# Fitting an antibody to a helix on an AsnC family regulator

The starting design was an antibody Fv, a pair of heavy-chain and light-chain variable domains, seated against a short helix and the adjoining loop of an AsnC family transcriptional regulator.

The target sequence: MGVSVIAPKEPRRSRPAADETSAAPYAAFDPIDRQILDLLQTDGRIKLSELGRRVRLSPAAVTERVRRLEESGAVTGYGARVSPARLGYGLQAFIRVNPHGGHTLKHPRTLELTARPEVLEVHHVVGQDCWILKVAVTDTVHLEEILEQTSALGRTTTSIVLSTPVEGKPLLPPDRKRP

The starting antibody: VH: EVQLQESGPSLVKPSQTLSLTCSVTGDSVKGNIWSWIRKFPGNKLEYMGYINQRGETFYHPSLKSRISITRDTSKNQHYLQLSSVTTEDTATYYCANFAMTYWGEGTLVTVSA VL: DIVLTQSPATLSVTPGDSVSLSCRASQSISDDLHWYQQKSHESPRLLIKYANKLLSGIPSRFSGSGSGTDFTLSINSVETEDFGMYFCQQVETDPMTFGGGTKLEIK

Predicted starting complex, target first:
């Protein structure tokens, strides 16, 4: 979803009661905030002292900036990236699902599927194939097991990943004024 | 190996809140869906509800006004609270994963004055 | 709520007998039906998922059949460790519900 609504400077006027999903829709980020976001996404273990040096802020100032980004929801968390292949997952695939009538993302059978550790991401998208699952599996037999379970929910179309030329790029706020 | 263990008081007085903890080892609470089930005297099982990967909950309608399922992913635990208990809430309480392939040992909770 | 009716309530058999336990749903649940065993002083044990899919590690003498509203758990040549309670569970729609159970006991 990215910036799904072109997030006007007014979005903080949305109702506060919906605040779990409604961090300010588009916060103003200054050039220092942009640098911090870039550096954190490049090296999430960067020390605050080094981060301050790079963006030319005191340790106290950079600490406050980072806290603000975290509390506002711009930075949602930190975690290690892993190589699926090094962990023994020889295949990745995207499975598109066109659900049978009556099957929703909240249906118990769907929840059981999405709870499998091999299901890394589940996306609800527009269109007839309105669910997209990203999976990591050890081999084609393992993929078949997941497909067998998934096919009970609807018609599937599977795309096996051959390679991933681009992934994990830093995402920065748009650098232009809104019209 | 995934293991689940319920803990909490075995005796609760009527009108109090029953509070149970499910401790999970061998798997992460954050990425999974977790369930609570209870078994009444007379061998009747009731699926009480679950908490999903995003922290959203679903409860049996008869319990919805009294039940709360929560989690603490940093402690790798999930919790059951059942308020305003009566003697009819006397049961063995189990936690389980959503697929029901791993169950805790169960804990008997007696509601008695 | 979908009501699952299990019959008989109690079934007394001799080891070596073959038995069938019934679970009937108050409305169609397709094949979204699981079977559990619970022995005295133990937690429930999932035997069969989705009407007929035997879990790994469960003896092949157990089998399940049915779809829609009528489901059967069969045990071919009951062994002494099979005595206990058997429950069905529907997983078609929330709230998921269990049957009242069938007690399999030694004659």
């Amino acid at each position: 979803m990215g910036v799904s609504v072109i997030a006007p400077k007014e979005p903080r006027r949305s109702r506060p009661a919906a605040d779990e999903t409604s961090a300010a829709p588009y916060a103003a980020f200054d050039p220092i905030d942009r640098q911090i976001l870039d550096l954190l996404q490049t090296d999430g273990r960067i020390k605050l002292s080094e981060l301050g040096r790079r963006v030319r802020l005191s340790p106290a100032a950079v600490t406050e900036r980072v806290r603000r980004l975290e509390e506002s929801g711009a930075v949602t968390g930190y975690g290690a990236r892993v190589s699926p292949a090094r962990l023994g997952y020889g295949l990745q695939a995207f499975i598109r699902v066109n659900p049978h009538g009556g099957h929703t993302l909240k249906h118990p059978r769907t929840l059981e599927l999405t709870a499998r550790p091999e299901v890394l991401e589940v996306h609800h998208v527009v269109g007839q194939d309105c669910w997209i699952l990203k999976v990591a599996v050890t081999d084609t037999v393992h993929l078949e097991e997941i497909l067998e379970q998934t096919s009970a929910l609807g018609r599937t179309t599977t795309s096996i990943v051959l390679s991933t030329p681009v992934e994990g790029k830093p995402l920065l706020p748009p650098d232009r004024k809104r019209p | 190996e995934v293991q689940l263990q319920e803990s909490g008081p075995s005796l609760v007085k009527p009108s109090q809140t029953l509070s149970l903890t499910c401790s999970v080892t061998g798997d992460s609470v954050k990425g999974n869906i977790w369930s609570w089930i209870r078994k009444f005297p007379g061998n009747k099982l009731e699926y009480m509800g679950y908490i999903n990967q995003r922290g959203e909950t679903f409860y049996h309608p008869s319990l919805k006004s009294r039940i709360s399922i929560t989690r603490d992913t940093s402690k790798n635990q999930h919790y059951l609270q059942l308020s305003s208990v009566t003697t009819e809430d006397t049961a063995t309480y189990y936690c389980a994963n959503f697929a029901m392939t791993y169950w805790g040992e169960g804990t008997l909770v007696t509601v008695s004055a | 709520d979908i009501v699952l009716t299990q019959s008989p309530a109690t079934l007394s058999v001799t080891p070596g007998d073959s038995v069938s336990l019934s679970c009937r749903a108050s409305q169609s649940i397709s094949d979204d039906l699981h079977w559990y065993q619970q022995k005295s002083h133990e937690s429930p044990r999932l035997l069969i998922k989705y009407a007929n899919k035997l879990l790994s590690g469960i003896p092949s003498r157990f089998s399940g059949s049915g779809s829609g509203t009528d489901f059967t758990l069969s045990i071919n040549s009951v062994e002494t460790e099979d005595f206990g309670m058997y429950f069905c569970q529907q997983v078609e729609t929330d709230p998921m519900t269990f049957g009242g159970g069938t007690k399999l006991e030694i004659k």

Residues are numbered sequentially along each chain, not by an antibody numbering scheme. All structures and changes in binding described here were computed, and none was checked by experiment.

In the middle of the site, heavy-chain Phe98 lay against the target's Pro108, Leu111 and Glu112. Heavy-chain Ile33 and Tyr50 also met target Leu111, while heavy-chain Gln53 hydrogen bonded to the backbone of target Thr114. The light chain handled the charges: its Asp31 and Asp32 formed salt bridges with target Arg109, and its Lys49 paired with target Glu112. Each trial changed the best design so far, called the parent, and was judged against it.

## Side chains along the target helix

The first trial put valine in place of light-chain Tyr50, which in this model appeared to leave the antibody far worse at binding the target. The tyrosine, in CDR-L2, had rested against the target's Arg109 and Glu112 and hydrogen bonded to the glutamate. Valine kept only the contact with Arg109, and the pose shifted. A short side chain with no hydroxyl probably could not span the two charged residues as tyrosine had.

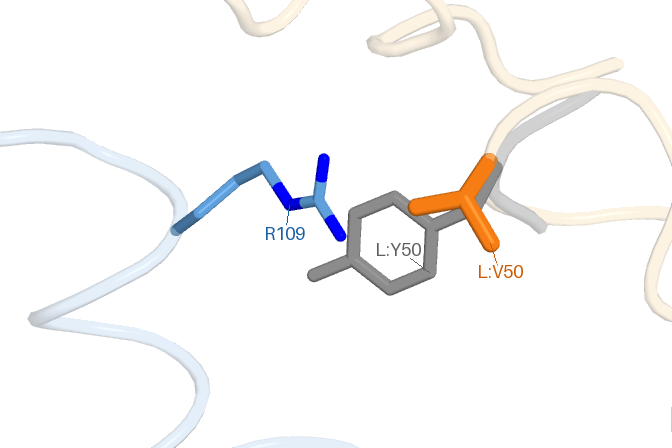
Valine (orange) in place of light-chain Tyr50 (gray) beside target Arg109 (blue), with the old binder laid onto the new pose. Each close-up shows one of several predicted models, with close polar atoms joined by dashes; the text counts only contacts that most of the models share.

With phenylalanine in place of heavy-chain Gln53, predicted engagement of the target persisted about unchanged. This CDR-H2 position gave up its hydrogen bond to the backbone of target Thr114, and the ring leaned on that residue instead as the pose moved. The new packing may have roughly repaid the lost bond. The swap was not kept.

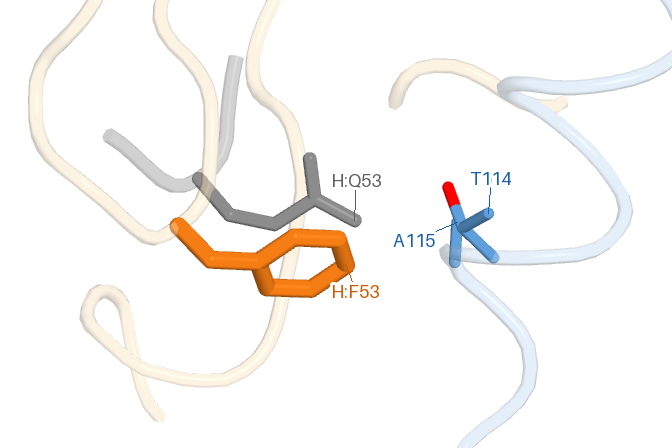
Phenylalanine in place of heavy-chain Gln53, with target Thr114 and Ala115.

The next trial combined aspartate in place of heavy-chain Tyr50, glutamate in place of light-chain Asp32 and leucine in place of light-chain Tyr50. The prediction placed it far below the parent. The original residues had, respectively, touched target Leu111, paired with Arg109, and spanned Arg109 and Glu112. The variant could not be positioned reliably, so its contacts were unknown. Losing light-chain Tyr50 was a plausible contributor, given the valine result, but the blame could not be divided.

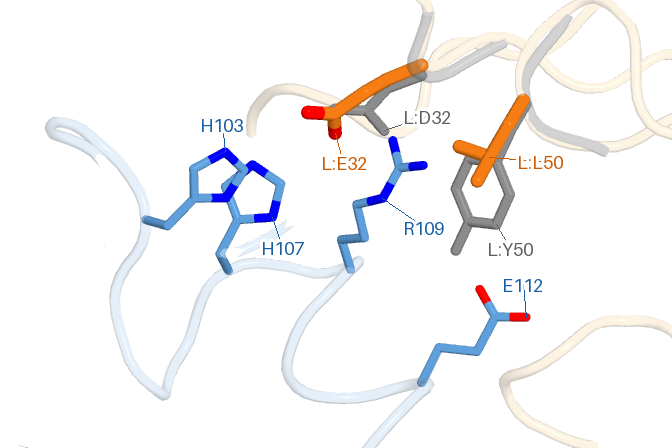
Glutamate in place of light-chain Asp32 and leucine in place of light-chain Tyr50, laid onto the parent's pose near target His103, His107, Arg109 and Glu112.

Glutamine in place of heavy-chain Phe98 seemed to hurt modelled binding badly. The CDR-H3 ring had covered the target's Pro108, Leu111 and Glu112, and without it no trustworthy arrangement of the complex emerged. Proline, leucine and the carbon stem of glutamate offer a largely nonpolar surface, which likely suited a flat hydrophobic ring much better than a flexible amide.

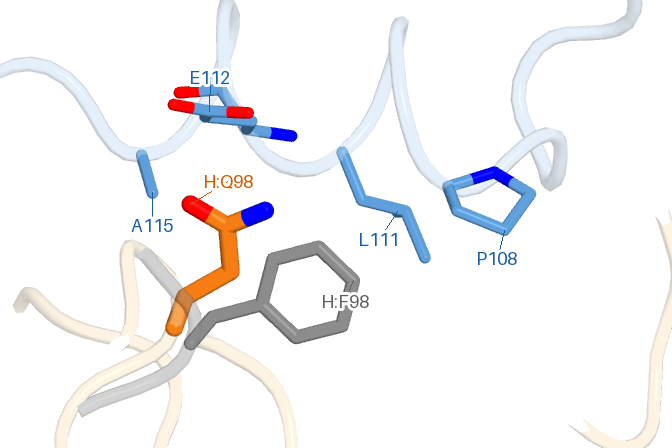
Glutamine in place of heavy-chain Phe98, laid onto the parent's pose with target Pro108, Leu111, Glu112 and Ala115.

## Around the site, from target Ala115 to Lys106

For the variant with glycine in place of heavy-chain Asn32, the computed strength of binding grew, and it became the parent. The CDR-H1 asparagine had only grazed target Ala115, and glycine made no lasting contact, so the contacts did not explain the gain. Glycine permits backbone angles that other residues resist, which may have helped the loop settle.

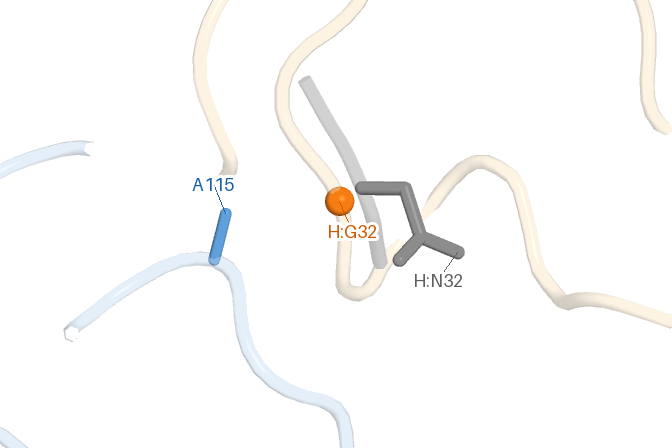
Glycine in place of heavy-chain Asn32, near target Ala115.

Tryptophan in place of heavy-chain Tyr50 was assessed next, and its predicted binding was on par with the parent's. Both side chains sat against target Leu111. Either aromatic ring apparently gave the leucine enough cover, and the larger one found no additional partner. Tyrosine stayed.

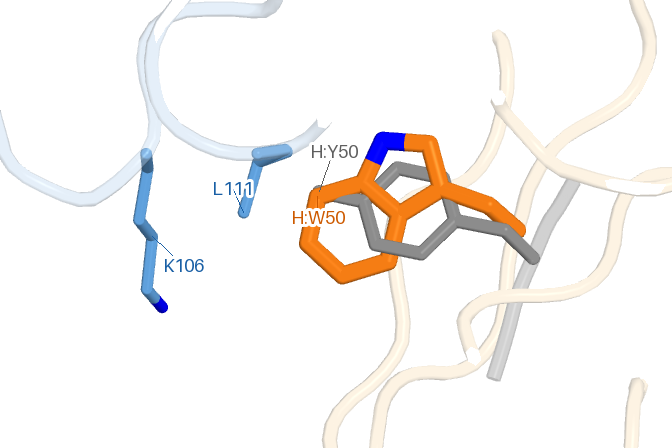
Tryptophan in place of heavy-chain Tyr50, with target Lys106 and Leu111.

In the model, glutamine in place of light-chain Asp94 appeared to make the antibody better at binding, and the swap was carried forward. The CDR-L3 aspartate had hardly reached the target's Lys106 and Pro108. Glutamine hydrogen bonded to the Lys106 backbone and settled against Pro108. It is a carbon longer, uncharged and able to donate hydrogen bonds, all of which probably suited a spot lined by backbone and a proline ring.

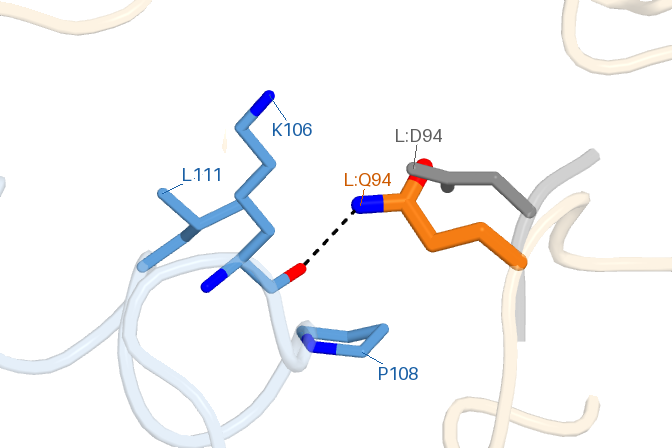
Glutamine in place of light-chain Asp94, with target Lys106, Pro108 and Leu111.

Then came aspartate in place of heavy-chain Asn52, alanine in place of heavy-chain Gly55 and asparagine in place of light-chain Asp32. Predicted engagement intensified, and all three entered the parent. Neither heavy-chain position held a steady contact with the target before or after, while the light-chain swap turned a salt bridge with target Arg109 into a hydrogen bond. These contacts offered no obvious reason for the gain, and no single swap could be credited. They did suggest that the arginine could accept a neutral polar partner here.

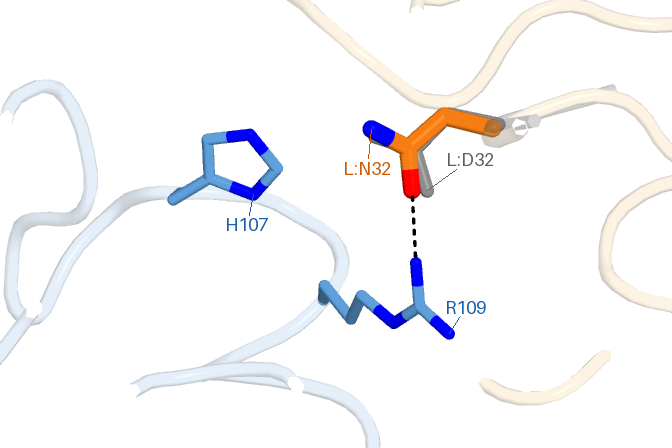
Asparagine in place of light-chain Asp32, with target His107 and Arg109.

## The loops facing target Pro108 and its neighbours

The calculation placed glutamate in place of heavy-chain Phe98 far below the parent. Glutamate still touched the target's Leu111 and Glu112 and even hydrogen bonded to the Glu112 backbone, but it lost target Pro108, against which light-chain Val91 now rested. The added bond probably could not pay for removing the ring and bringing a negative charge close to another. As with glutamine, a polar side chain was a poor substitute.

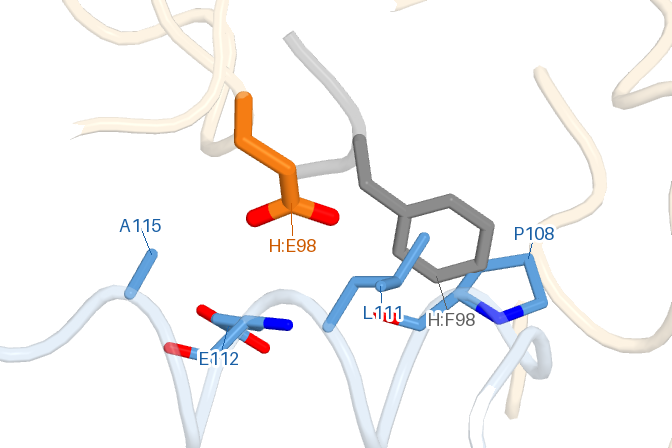
Glutamate in place of heavy-chain Phe98, with target Pro108, Leu111, Glu112 and Ala115.

Valine in place of light-chain Thr93 seemed neutral for predicted binding and was not adopted. The threonine had just brushed target Pro108, and the similarly shaped valine had no stable contact, so little appeared to be at stake. Elsewhere, heavy-chain Arg54 came near the like-charged target Lys106 without an evident net cost.

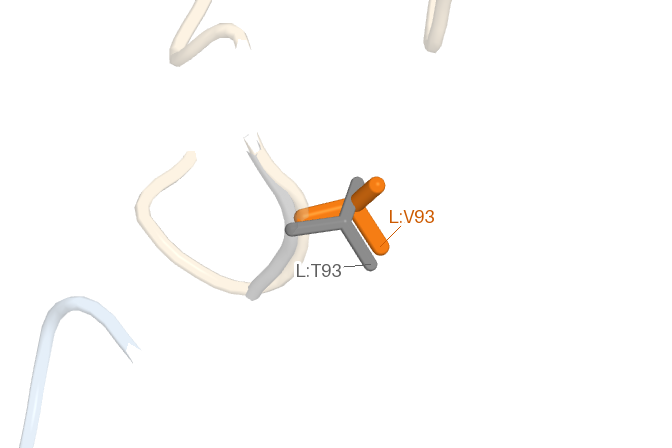
Valine in place of light-chain Thr93, with no target residue close enough to be drawn.

With alanine in place of light-chain Asp31, tryptophan in place of light-chain Tyr50 and proline in place of light-chain Val91, the expected strength of binding shrank. Alanine gave up the salt bridge to target Arg109, tryptophan kept Arg109 but lost target Glu112, and proline, like the valine before it, made only glancing contact. Hydrogen bonds from light-chain Glu92 to target His107 and from light-chain Gln94 to target Lys106 also vanished. Proline may have reshaped CDR-L3, though any of the swaps could have contributed to the decline.

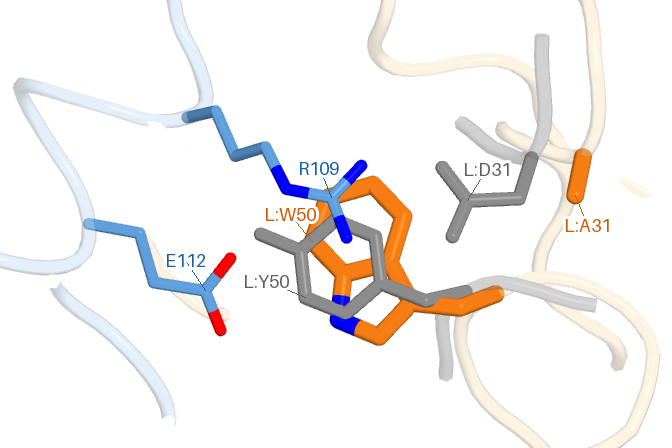
Tryptophan in place of light-chain Tyr50 and alanine in place of light-chain Asp31, with target Arg109 and Glu112.

When phenylalanine in place of heavy-chain Ile33 was assessed, computed binding was weaker than the parent's. Isoleucine had fitted against the target's Leu111 and Ala115. The ring kept both and added target Thr114, but heavy-chain Gln53 lost its hydrogen bond to that residue's backbone. The extra bulk seemed to gain contact at a neighbour's expense.

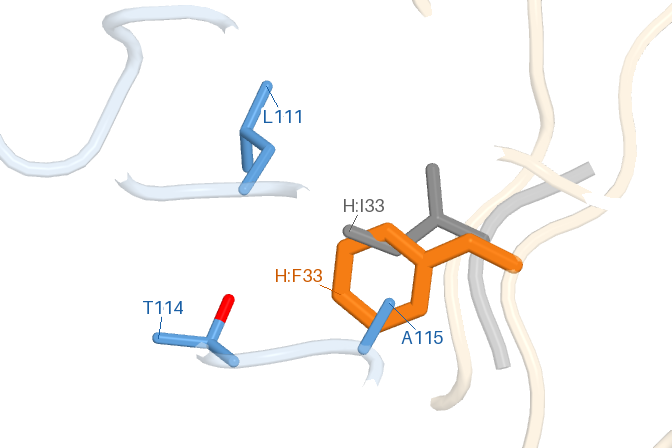
Phenylalanine in place of heavy-chain Ile33, with target Leu111, Thr114 and Ala115.

## The flanks at target Arg109 and Thr114

Tyrosine in place of light-chain Asp31 appeared to leave the modelled antibody worse at binding. The salt bridge with target Arg109 gave way to a faint touch. Aromatic rings can stack on arginine, but this one did not, and the lost charge pairing was the likely cost.

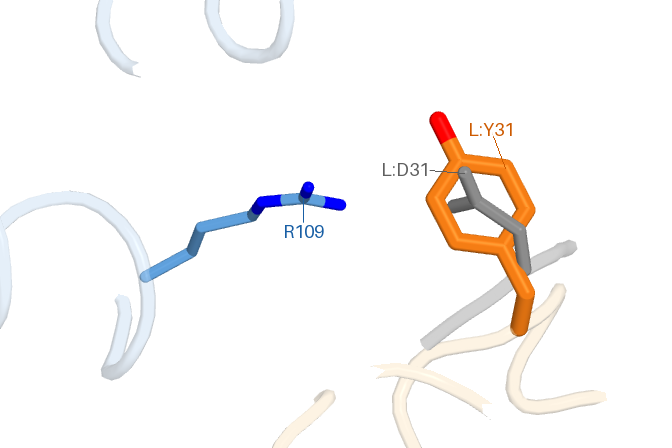
Tyrosine in place of light-chain Asp31, beside target Arg109.

Predicted engagement waned with leucine in place of heavy-chain Gln53. Glutamine's amide had bonded to the backbone of target Thr114, whereas leucine only skimmed that residue. Its side chain cannot form hydrogen bonds, and it apparently offered too little packing in return.

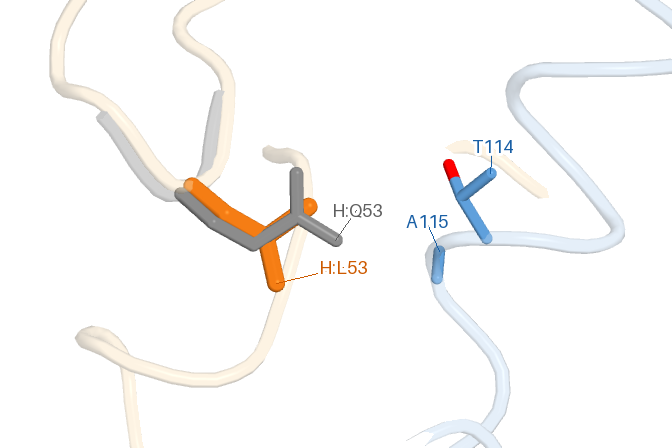
Leucine in place of heavy-chain Gln53, with target Thr114 and Ala115.

Isoleucine in place of heavy-chain Gln53 also ranked below the parent in the prediction. It lost the same bond and made only marginal contact with the target's Thr114 and Ala115. Together, the swaps at this position suggested that losing the bond was costly unless real packing replaced it, as phenylalanine had managed on an earlier parent.

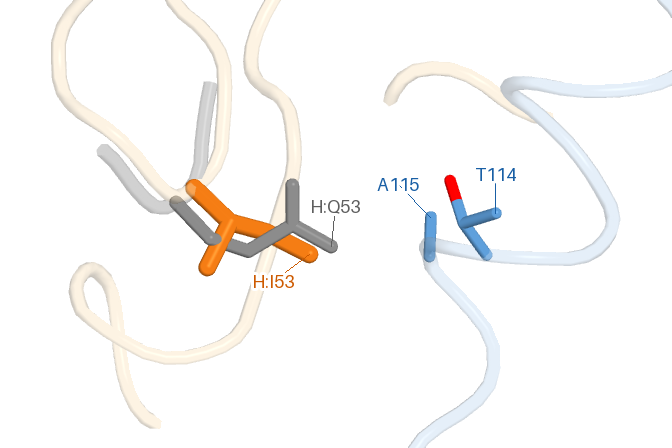
Isoleucine in place of heavy-chain Gln53, with target Thr114 and Ala115.

Another trial put asparagine in place of heavy-chain Gly31, aspartate back in place of light-chain Asn32 and alanine in place of light-chain Val91. Computed binding strength fell. Heavy-chain position 31 still only grazed target Ala115, and the new alanine sat more firmly on target Pro108 than valine had. The restored aspartate lost asparagine's hydrogen bond to target Arg109 without regaining the old salt bridge. The pose also moved, and light-chain Tyr50 stopped packing against target Glu112. With so much changing, this was no clean test of the reversal.

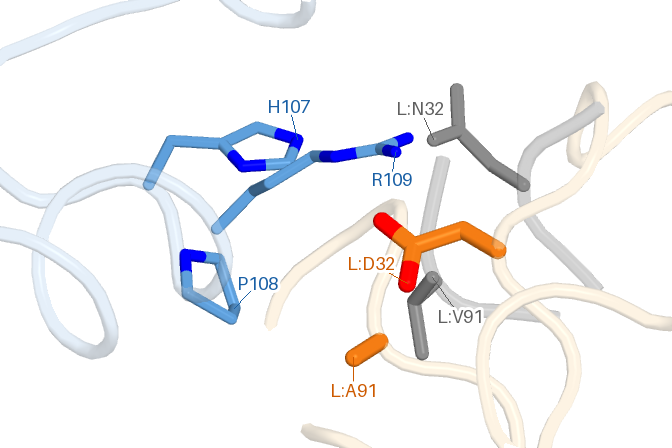
Alanine in place of light-chain Val91 and aspartate in place of light-chain Asn32, with target His107, Pro108 and Arg109.

For tyrosine in place of heavy-chain Gly31, predicted binding was weaker than the parent's. Glycine had lightly touched target Ala115, and tyrosine found no consistent partner. So small a change in contact did not explain the result, although CDR-H1 may have relied on glycine's flexibility.

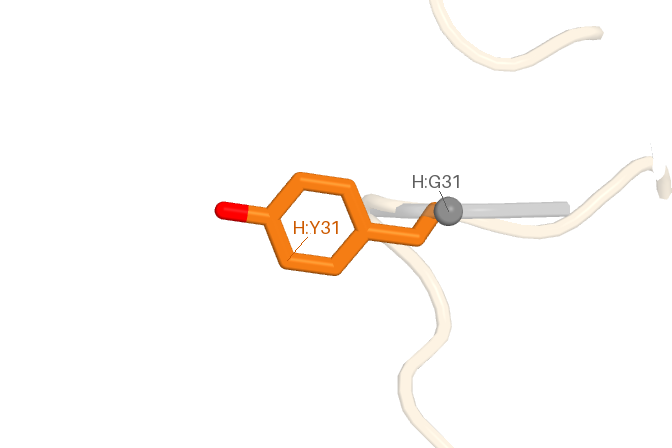
Tyrosine in place of heavy-chain Gly31, with no target residue near enough to be drawn.

## The whole interface

The best design carried glycine in place of Asn32, aspartate in place of Asn52 and alanine in place of Gly55 on the heavy chain, with asparagine in place of Asp32 and glutamine in place of Asp94 on the light chain. It was predicted to bind far better than the starting antibody, and its interface was modelled with confidence.

Its sequence: VH: EVQLQESGPSLVKPSQTLSLTCSVTGDSVKGGIWSWIRKFPGNKLEYMGYIDQRAETFYHPSLKSRISITRDTSKNQHYLQLSSVTTEDTATYYCANFAMTYWGEGTLVTVSA VL: DIVLTQSPATLSVTPGDSVSLSCRASQSISDNLHWYQQKSHESPRLLIKYANKLLSGIPSRFSGSGSGTDFTLSINSVETEDFGMYFCQQVETQPMTFGGGTKLEIK

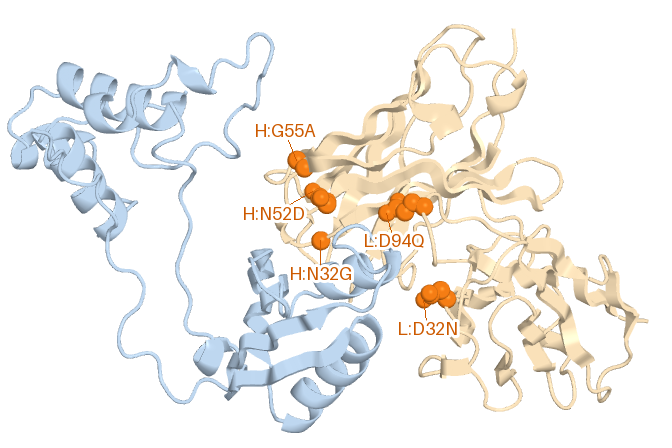
The final complex, with the target in pale blue, the antibody in pale orange and the side chains that differ from the start as orange spheres.

Against this target, the predictions favored a hydrophobic centre ringed by well-placed polar groups. At the centre, that meant phenylalanine at heavy-chain 98 over the target's Pro108, Leu111 and Glu112, supported by isoleucine at heavy-chain 33 and either tyrosine or tryptophan at heavy-chain 50. The target's Arg109 and Glu112 were best served by tyrosine at light-chain 50 and aspartate at light-chain 31, alongside light-chain Asn32 and the untested Lys49. At the edges, glutamines at light-chain 94 and heavy-chain 53 reached the target's backbone, and glycine was preferred at heavy-chain 31 and 32.

The predictions argued most strongly against a polar or acidic residue at heavy-chain 98 and a small aliphatic one at light-chain 50. They also disfavored a bulky ring at heavy-chain 31 or 33, and trading the polar contacts of light-chain Asp31 or heavy-chain Gln53 for side chains that merely brushed the target.